# Mutating a minibinder against a Uma2 family endonuclease

The target is a Uma2 family endonuclease from Cyanophyceae, or possibly one domain of it.

Target sequence: MTQARLLTYEEYLQRPYDGRRTEFIDGEIVELNPPRGRHTDIAMYLYRKLEGYFEDQELLLVSRVYAAQVQIPPSGGKIRGRVPDVFVCTTKQWDALQDQTAVFKVGNPPLMTIEVVSPGNAQVDIGAKRAEYADAGVQEYWIVNALEGYISVWTLRGRFYEEFGTFSGDETVYSNVFPNLKLSVAQIFRARG

Starting minibinder: MSERIRRLLEQFKPVAIPELVRRGMSPDMLEAYSDERMYGFAESVLDDEAIERLLEEAERRMQ

Computed backbone of the complex, before any changes:
């Protein structure tokens, strides 16, 4: 068997792009499965609602879908990179990434990330990614779990997330960062993109 | 950083928070920011005209 060394994050970023979406986990490249249509419809719906909110509020914020990696501070000397389903960042952050691989480096995270739960991966979104995004300094994290019928919203207090709320059924989901953003849980789960 | 700039940033935060809250940001998050982080954040999410108005107000409060 090969004696290949684990990659550094710098070596990972220097690889030619071959059309595959990947994450970087503890020195290893992990290929991401294509999302299911329902997953994409929910992500795109959230993207559009966030964009409309920022426009209406005259805030220079953008949302994007599957479009960048968030670096997680090293644990045990290893740095990780995650691709959120939806993220929110400032226009200045996004403009700075136009001519390079879109990576939010440690110390400069997006304001908010959202993960839409896929079958078989719920524990990653609920456990590992929640801890990782808190470590990265992401102010607000959403777990959108259509499989179990809820959306949970987590807000950063110091270095750890606190649950802001869990919403289901006919409830409105509320954001801590954007208290006037009001989205129907039922409409999110029925989204057509 | 000059003492004048430090004092300006101290006056900027309390005028920036109401404007950002009016635009739908949470006061809890904003109040936790340092003076320097508040300015950087506001500059990144508000247009130049809004920042100029807030800086003028902060300067008036220094007087």
């Amino acid at each position: 068997m090969t004696q290949a060394r684990l990659l550094t994050y710098e070596e990972y970023l220097q690889r030619p792009y071959d059309g595959r979406r990947t994450e970087f986990i503890d020195g290893e490249i992990v290929e991401l499965n294509p999302p299911r249509g329902r997953h994409t419809d929910i992500a795109m719906y959230l993207y559009r609602k966030l964009e409309g909110y920022f426009e209406d509020q005259e805030l220079l914020l953008v949302s994007r879908v599957y479009a960048a990696q968030v670096q997680i501070p090293p644990s045990g000397g290893k740095i990780r990179g995650r691709v959120p389903d939806v993220f929110v960042c400032t226009t200045k952050q996004w403009d700075a990434l136009q001519d390079q691989t879109a990576v939010f480096k440690v110390g400069n995270p997006p304001l908010m990330t959202i993960e839409v739960v896929s079958p078989g991966n719920a524990q990653v979104d609920i456990g590992a990614k929640r801890a990782e995004y808190a470590d990265a300094g992401v102010q607000e994290y959403w777990i959108v779990n259509a499989l179990e019928g809820y959306i949970s919203v987590w807000t950063l207090r110091g270095r750890f997330y606190e649950e802001f709320g869990t919403f289901s059924g006919d409830e409105t989901v509320y954001s801590n960062v954007f208290p006037n953003l009001k989205l129907s849980v039922a409409q999110i789960f029925r989204a057509r993109g | 950083m000059s003492e004048r700039i430090r004092r300006l940033l101290e006056q900027f935060k309390p005028v920036a928070i109401p404007e950002l809250v009016r635009r739908g940001m949470s006061p809890d998050m904003l109040e936790a920011y340092s003076d320097e982080r508040m300015y950087g954040f506001a500059e990144s999410v508000l247009d130049d005209e809004a920042i100029e108005r807030l800086l003028e107000e902060a300067e008036r409060r220094m007087q």

All structures and outcomes here are a model's predictions, and none has been measured.

1. The first candidate puts Ala50Ser into the starting design, our template. Ala50, in the binder's fourth helix, has no lasting contact with the target. The mutation appears to have no real effect on predicted binding. Serine finds no partner either, which likely explains the tie, although binder Arg23 picks up contact with target Glu58. The template stays.

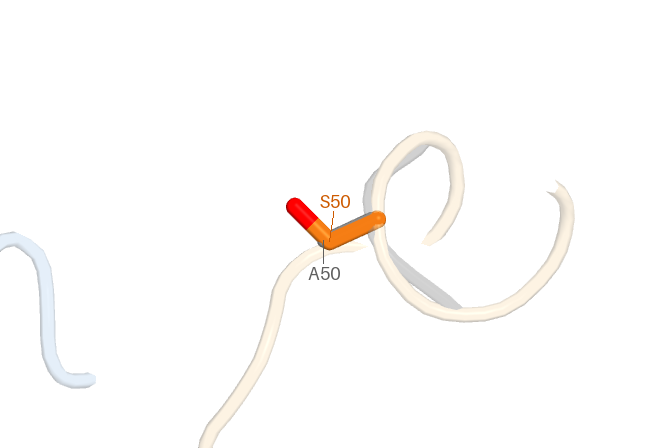
Ala50Ser, with no target residue near enough to draw; close-ups show the old side chain in gray, the new in orange and target residues in blue. Here and below, any dashes link polar atoms that lie close in one sampled model; the description keeps to bonds found in a majority of the models.

2. Arg22Lys+Gly24Leu changes a first-helix arginine that grazes target Gln57 and a loop glycine whose backbone hydrogen-bonds to target Tyr53. The predicted call: far worse. The model cannot place this binder reliably, and both mutations are dropped. Glycine allows turns that leucine resists, so position 24 is a suspect, but the pair cannot separate the effects.

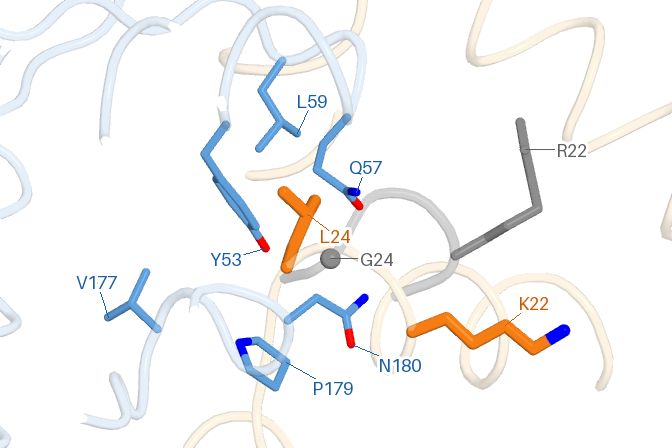
Arg22Lys+Gly24Leu near target Tyr53, Gln57, Leu59 and Val177.

3. Next is Val45Arg, in the third helix. Val45 rests against target Leu59 and Leu61 and shares a backbone hydrogen bond with target Leu60. For this variant, the predicted strength of binding shrinks sharply, and no dependable binding position emerges. A long, charged side chain probably fits badly among these leucines. Valine stays.

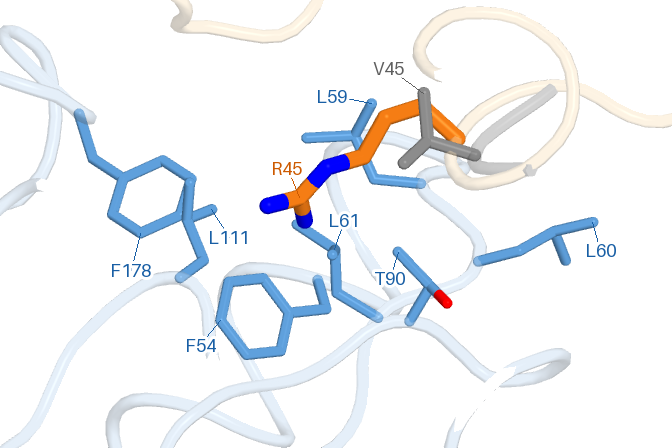
Val45Arg laid onto the template's pose, near target Leu59, Leu60 and Leu61.

4. Leu20Ala shortens a first-helix side chain that only brushes target Leu59. It appears to leave predicted binding about where it was. Alanine loses that faint contact, suggesting that it contributed little. The template keeps its leucine.

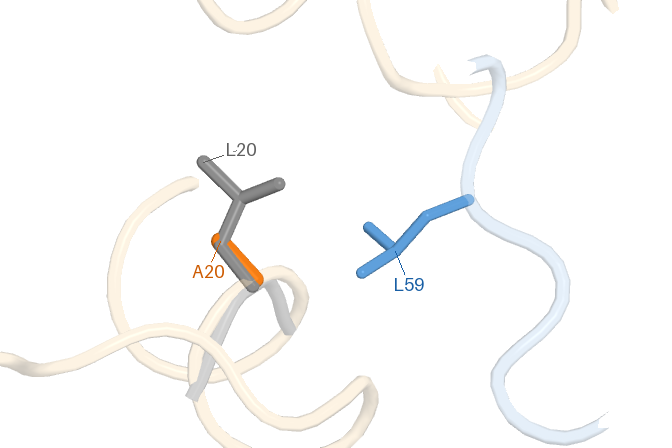
Leu20Ala beside target Leu59.

5. Met25Thr alters a loop residue nestled against target Leu59 and Phe178. The computed call: far worse, so methionine stays. Threonine reaches the same residues, and the contacts alone do not explain the drop. Perhaps a short, branched, partly polar side chain fills this greasy site less well than flexible methionine.

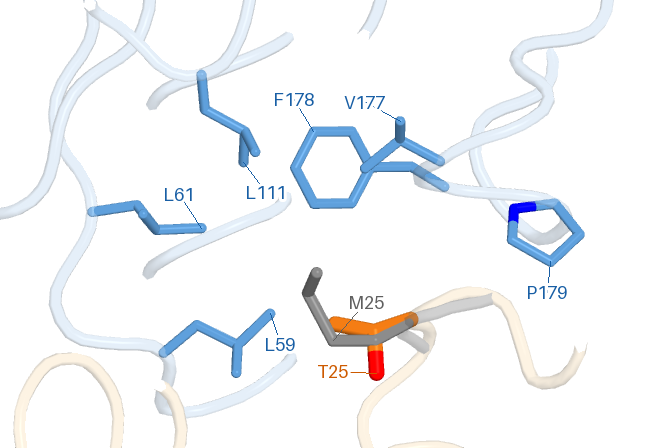
Met25Thr near target Leu59, Val177 and Phe178.

6. Leu46Tyr sits in the loop after the third helix, where Leu46 makes glancing contact with target Leu60. The expected strength of binding falls steeply, and the binder's placement becomes uncertain. So faint an original contact hardly accounts for that; leucine may help shape the loop next to the backbone bond at position 45. Tyrosine is not kept.

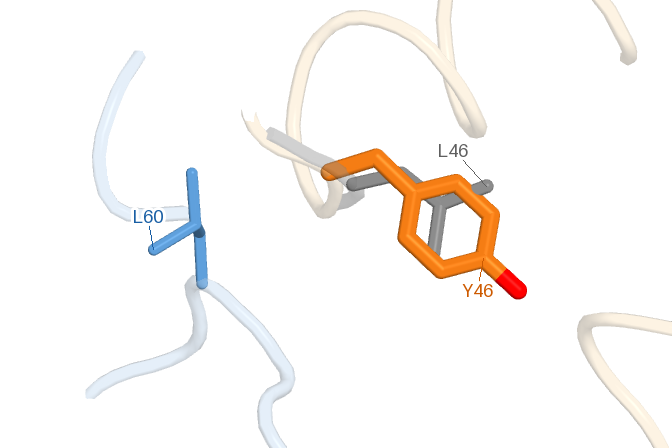
Leu46Tyr beside target Leu60.

7. Val45Leu adds a carbon to the binder residue that lies against target Leu59 and Leu61. It appears to impair predicted binding. The backbone bond to Leu60 and the contact with Leu61 survive, but the contact with Leu59 goes. Being hydrophobic is apparently not enough here, and the template is unchanged.

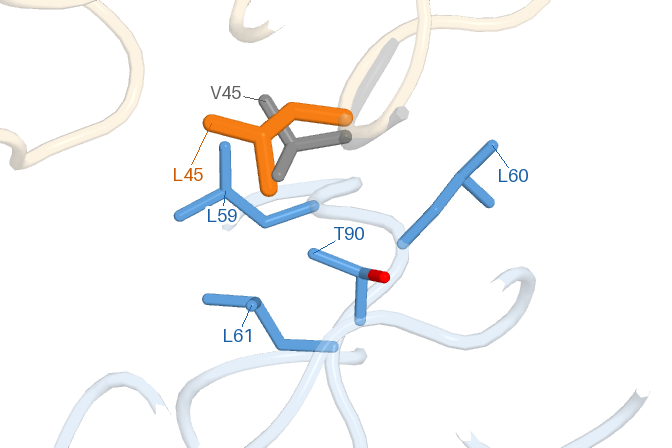
Val45Leu near target Leu59, Leu60, Leu61 and Thr90.

8. Val45Met offers the same target leucines an unbranched, flexible side chain. The predicted call: worse. Methionine retains all of valine's partners, including the backbone bond to target Leu60, so no missing contact explains the loss. Taken with arginine and leucine, it suggests that room is limited where the backbones meet. Valine remains.

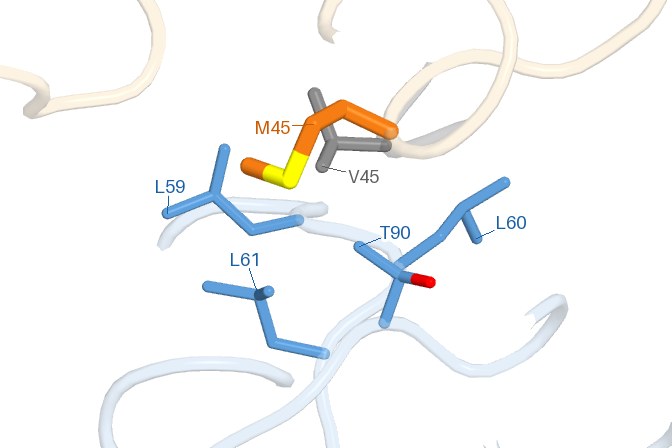
Val45Met near target Leu59, Leu60, Leu61 and Thr90.

9. Glu43Arg+Ser44Trp changes neighbors in the third helix. The Glu43 backbone hydrogen-bonds to target Lys92, and Ser44 leans on target Thr90. For this variant, the modelled strength of binding shrinks. Arg43 makes no persistent contact, while Trp44 spreads across target Thr90, Lys92 and Gln93. Positive charge near the lysine or the bulky ring could be responsible, and neither is carried forward.

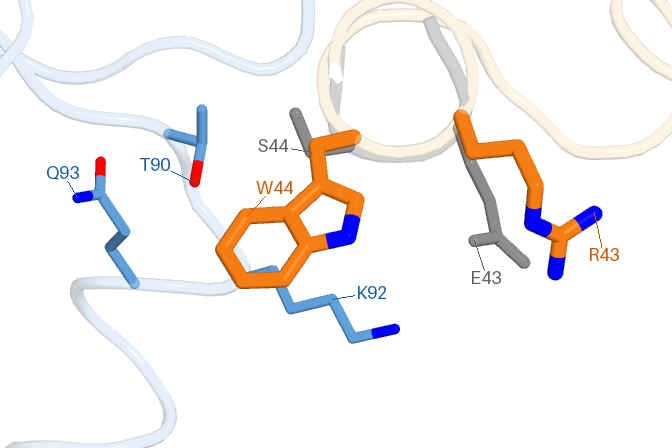
Glu43Arg+Ser44Trp near target Thr90, Lys92 and Gln93.

10. Ser26Asn+Val45Ala touches separate parts of the interface. Ser26, in a loop, hydrogen-bonds to the backbones of target Asn176 and Val177 and lies against Val177 and Pro179; Val45 meets target Leu59 to Leu61. The pair appears to improve predicted binding and becomes the template. Asn26 keeps serine's interactions and adds a hydrogen bond and close contact with Asn176. Ala45 retains only the backbone bond to Leu60, while binder Phe41 now settles against target Thr90 and Leu111. The longer polar side chain may grip better, or the smaller alanine may let the helix sit closer; neither is tested alone.

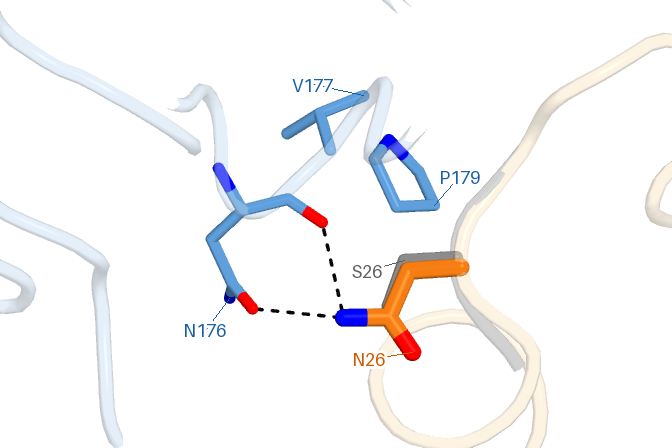
Ser26Asn near target Asn176, Val177 and Pro179.

11. Ser44Gly removes a side chain that, in the new template, touches target Thr90 and Lys92. The computed call: better, and glycine joins the template. Gly44 only skims target Leu60, Thr90, Thr91 and Lys92, so firmer contacts at this position are not the explanation. Less bulk or a freer backbone may help the helix seat itself, which would also fit the loss with the tryptophan-containing pair.

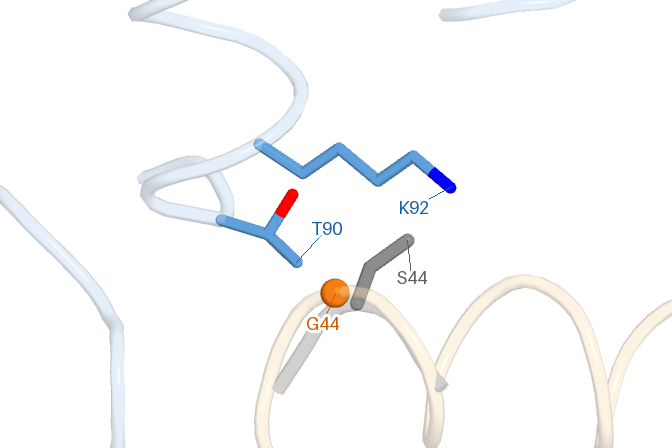
Ser44Gly near target Thr90 and Lys92.

12. Glu10Lys reverses a charge in the first helix, at a position with no regular target partner. The predicted strength of binding persists, roughly unchanged. Lysine also makes no lasting contact, so the charge is probably too far from the interface to matter. The template keeps Glu10.

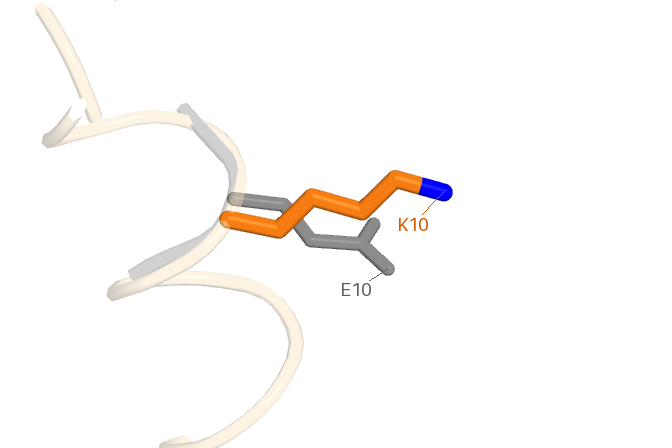
Glu10Lys, with no target residue close enough to draw.

13. Ala45Lys replaces a residue now held only by its backbone bond to target Leu60. It appears to impair predicted binding severely, leaving the model unsure where the binder sits. As with arginine, length and charge probably suit this tight, hydrophobic spot poorly. Alanine stays.

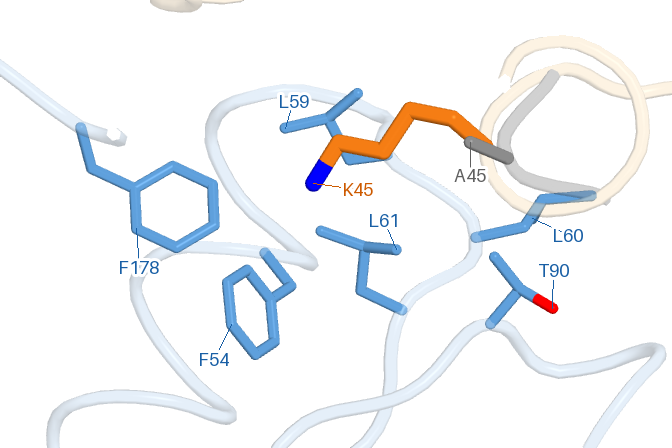
Ala45Lys laid onto the template's pose, near target Leu59, Leu60 and Leu61.

14. Arg22Phe+Leu46Lys changes residues that lightly touch target Gln57 and Leu60, respectively. The predicted call: far worse, with no trustworthy arrangement of the complex. Either mutation could be responsible, though the earlier tyrosine result hints that Leu46 is hard to replace. Both are discarded.

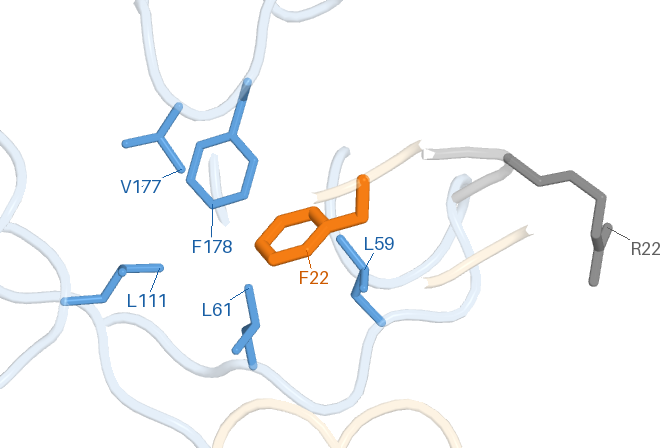
Arg22Phe laid onto the template's pose, near target Leu59, Leu61, Val177 and Phe178.

15. Tyr33Trp enlarges an aromatic loop residue that only just reaches target Leu111 and Gln139. For this variant, the predicted strength of binding grows, and it becomes the template. Trp33 rests against Leu111 and hydrogen-bonds to Gln139. Tryptophan likely suits this mixed surface because it offers both a broad nonpolar face and a ring NH that can donate a hydrogen bond.

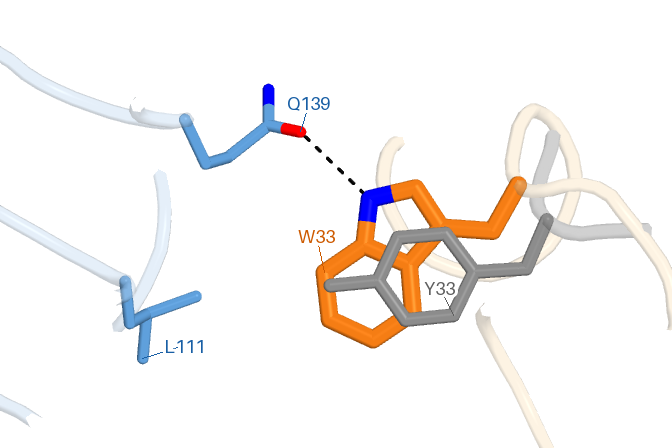
Tyr33Trp near target Leu111 and Gln139.

16. In Arg22Lys+Glu43Val, the arginine grazes target Gln57, and the glutamate by now forms a salt bridge with target Lys92. The pair appears to make little difference to predicted binding and is not adopted. Lys22 still brushes Gln57, while Val43 keeps only faint contact with Lys92. Unless the effects cancel, the salt bridge is dispensable. Tolerance of Lys22 here also points toward Gly24Leu as the trouble in candidate 2, though the template has since changed.

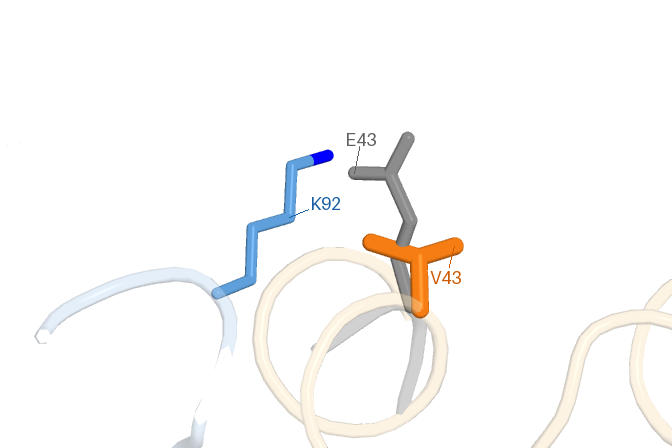
Glu43Val beside target Lys92.

17. Arg23Asn+Arg37Ser removes positive charges from the first and third helices. Arg23 hydrogen-bonds to the backbone of target Glu58 and lies along Leu59, while Arg37 skims target Gly137 and Gln139. The computed call: far worse, so both arginines stay. Asn23 keeps those contacts and adds a bond to the Gln57 backbone, and Ser37 loses touch with the target. The contacts do not readily explain so large a drop; lost charge or reach at either position might.

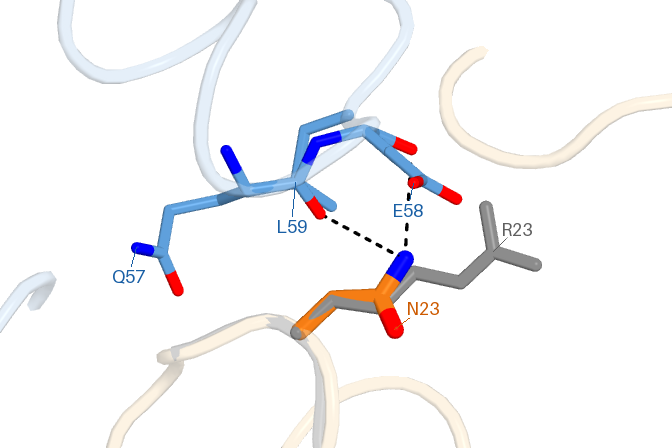
Arg23Asn near target Gln57, Glu58 and Leu59.

The best design overall is candidate 15, carrying Ser26Asn+Tyr33Trp+Ser44Gly+Val45Ala. It is predicted to bind far better than the starting design, and the model is confident about its interface.

Final sequence: MSERIRRLLEQFKPVAIPELVRRGMNPDMLEAWSDERMYGFAEGALDDEAIERLLEEAERRMQ

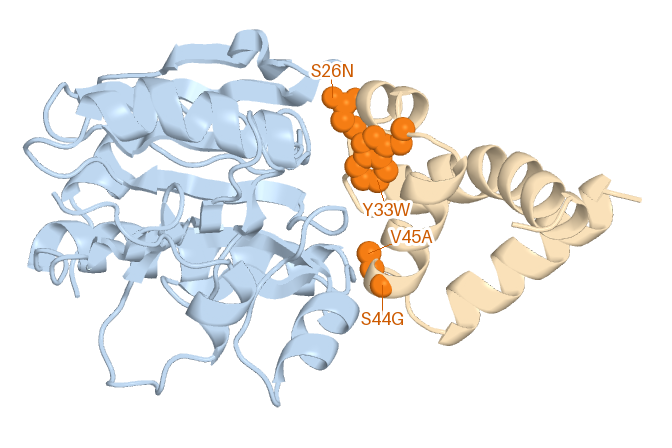
The final complex, with the target in pale blue, the binder in pale orange and side chains that differ from the start as orange spheres.

What does this target want from a binder? The predictions favor a stretch from binder position 23 to 26 that combines backbone hydrogen bonds with hydrophobic contact. Arg23 engages target Glu58 and Leu59, Gly24 bonds to Tyr53, and Met25 sits against Leu59 and Phe178. A small polar residue at 26, asparagine in the best design, meets target Asn176, Val177 and Pro179.

The modelled interface also uses large nonpolar side chains nearby: binder Met29 against target Gln139 and Val177, Trp33 against Leu111 with a bond to Gln139, and Phe41 against Leu61, Thr90 and Leu111. Of these, only position 33 was varied, and there tryptophan is favored over tyrosine.

At the end of the third helix, the predictions favor small residues: glycine at 44, and alanine or valine at 45, whose backbone bonds to target Leu60. They disfavor longer side chains at 45, especially charged ones, along with threonine at 25 and tyrosine in place of Leu46. Gly24, Arg23 and Arg37 are safest left alone, although that evidence comes from paired mutations. The substitutions tried at 10, 20 and 50 matter little, and the salt bridge from binder Glu43 to target Lys92 looks optional.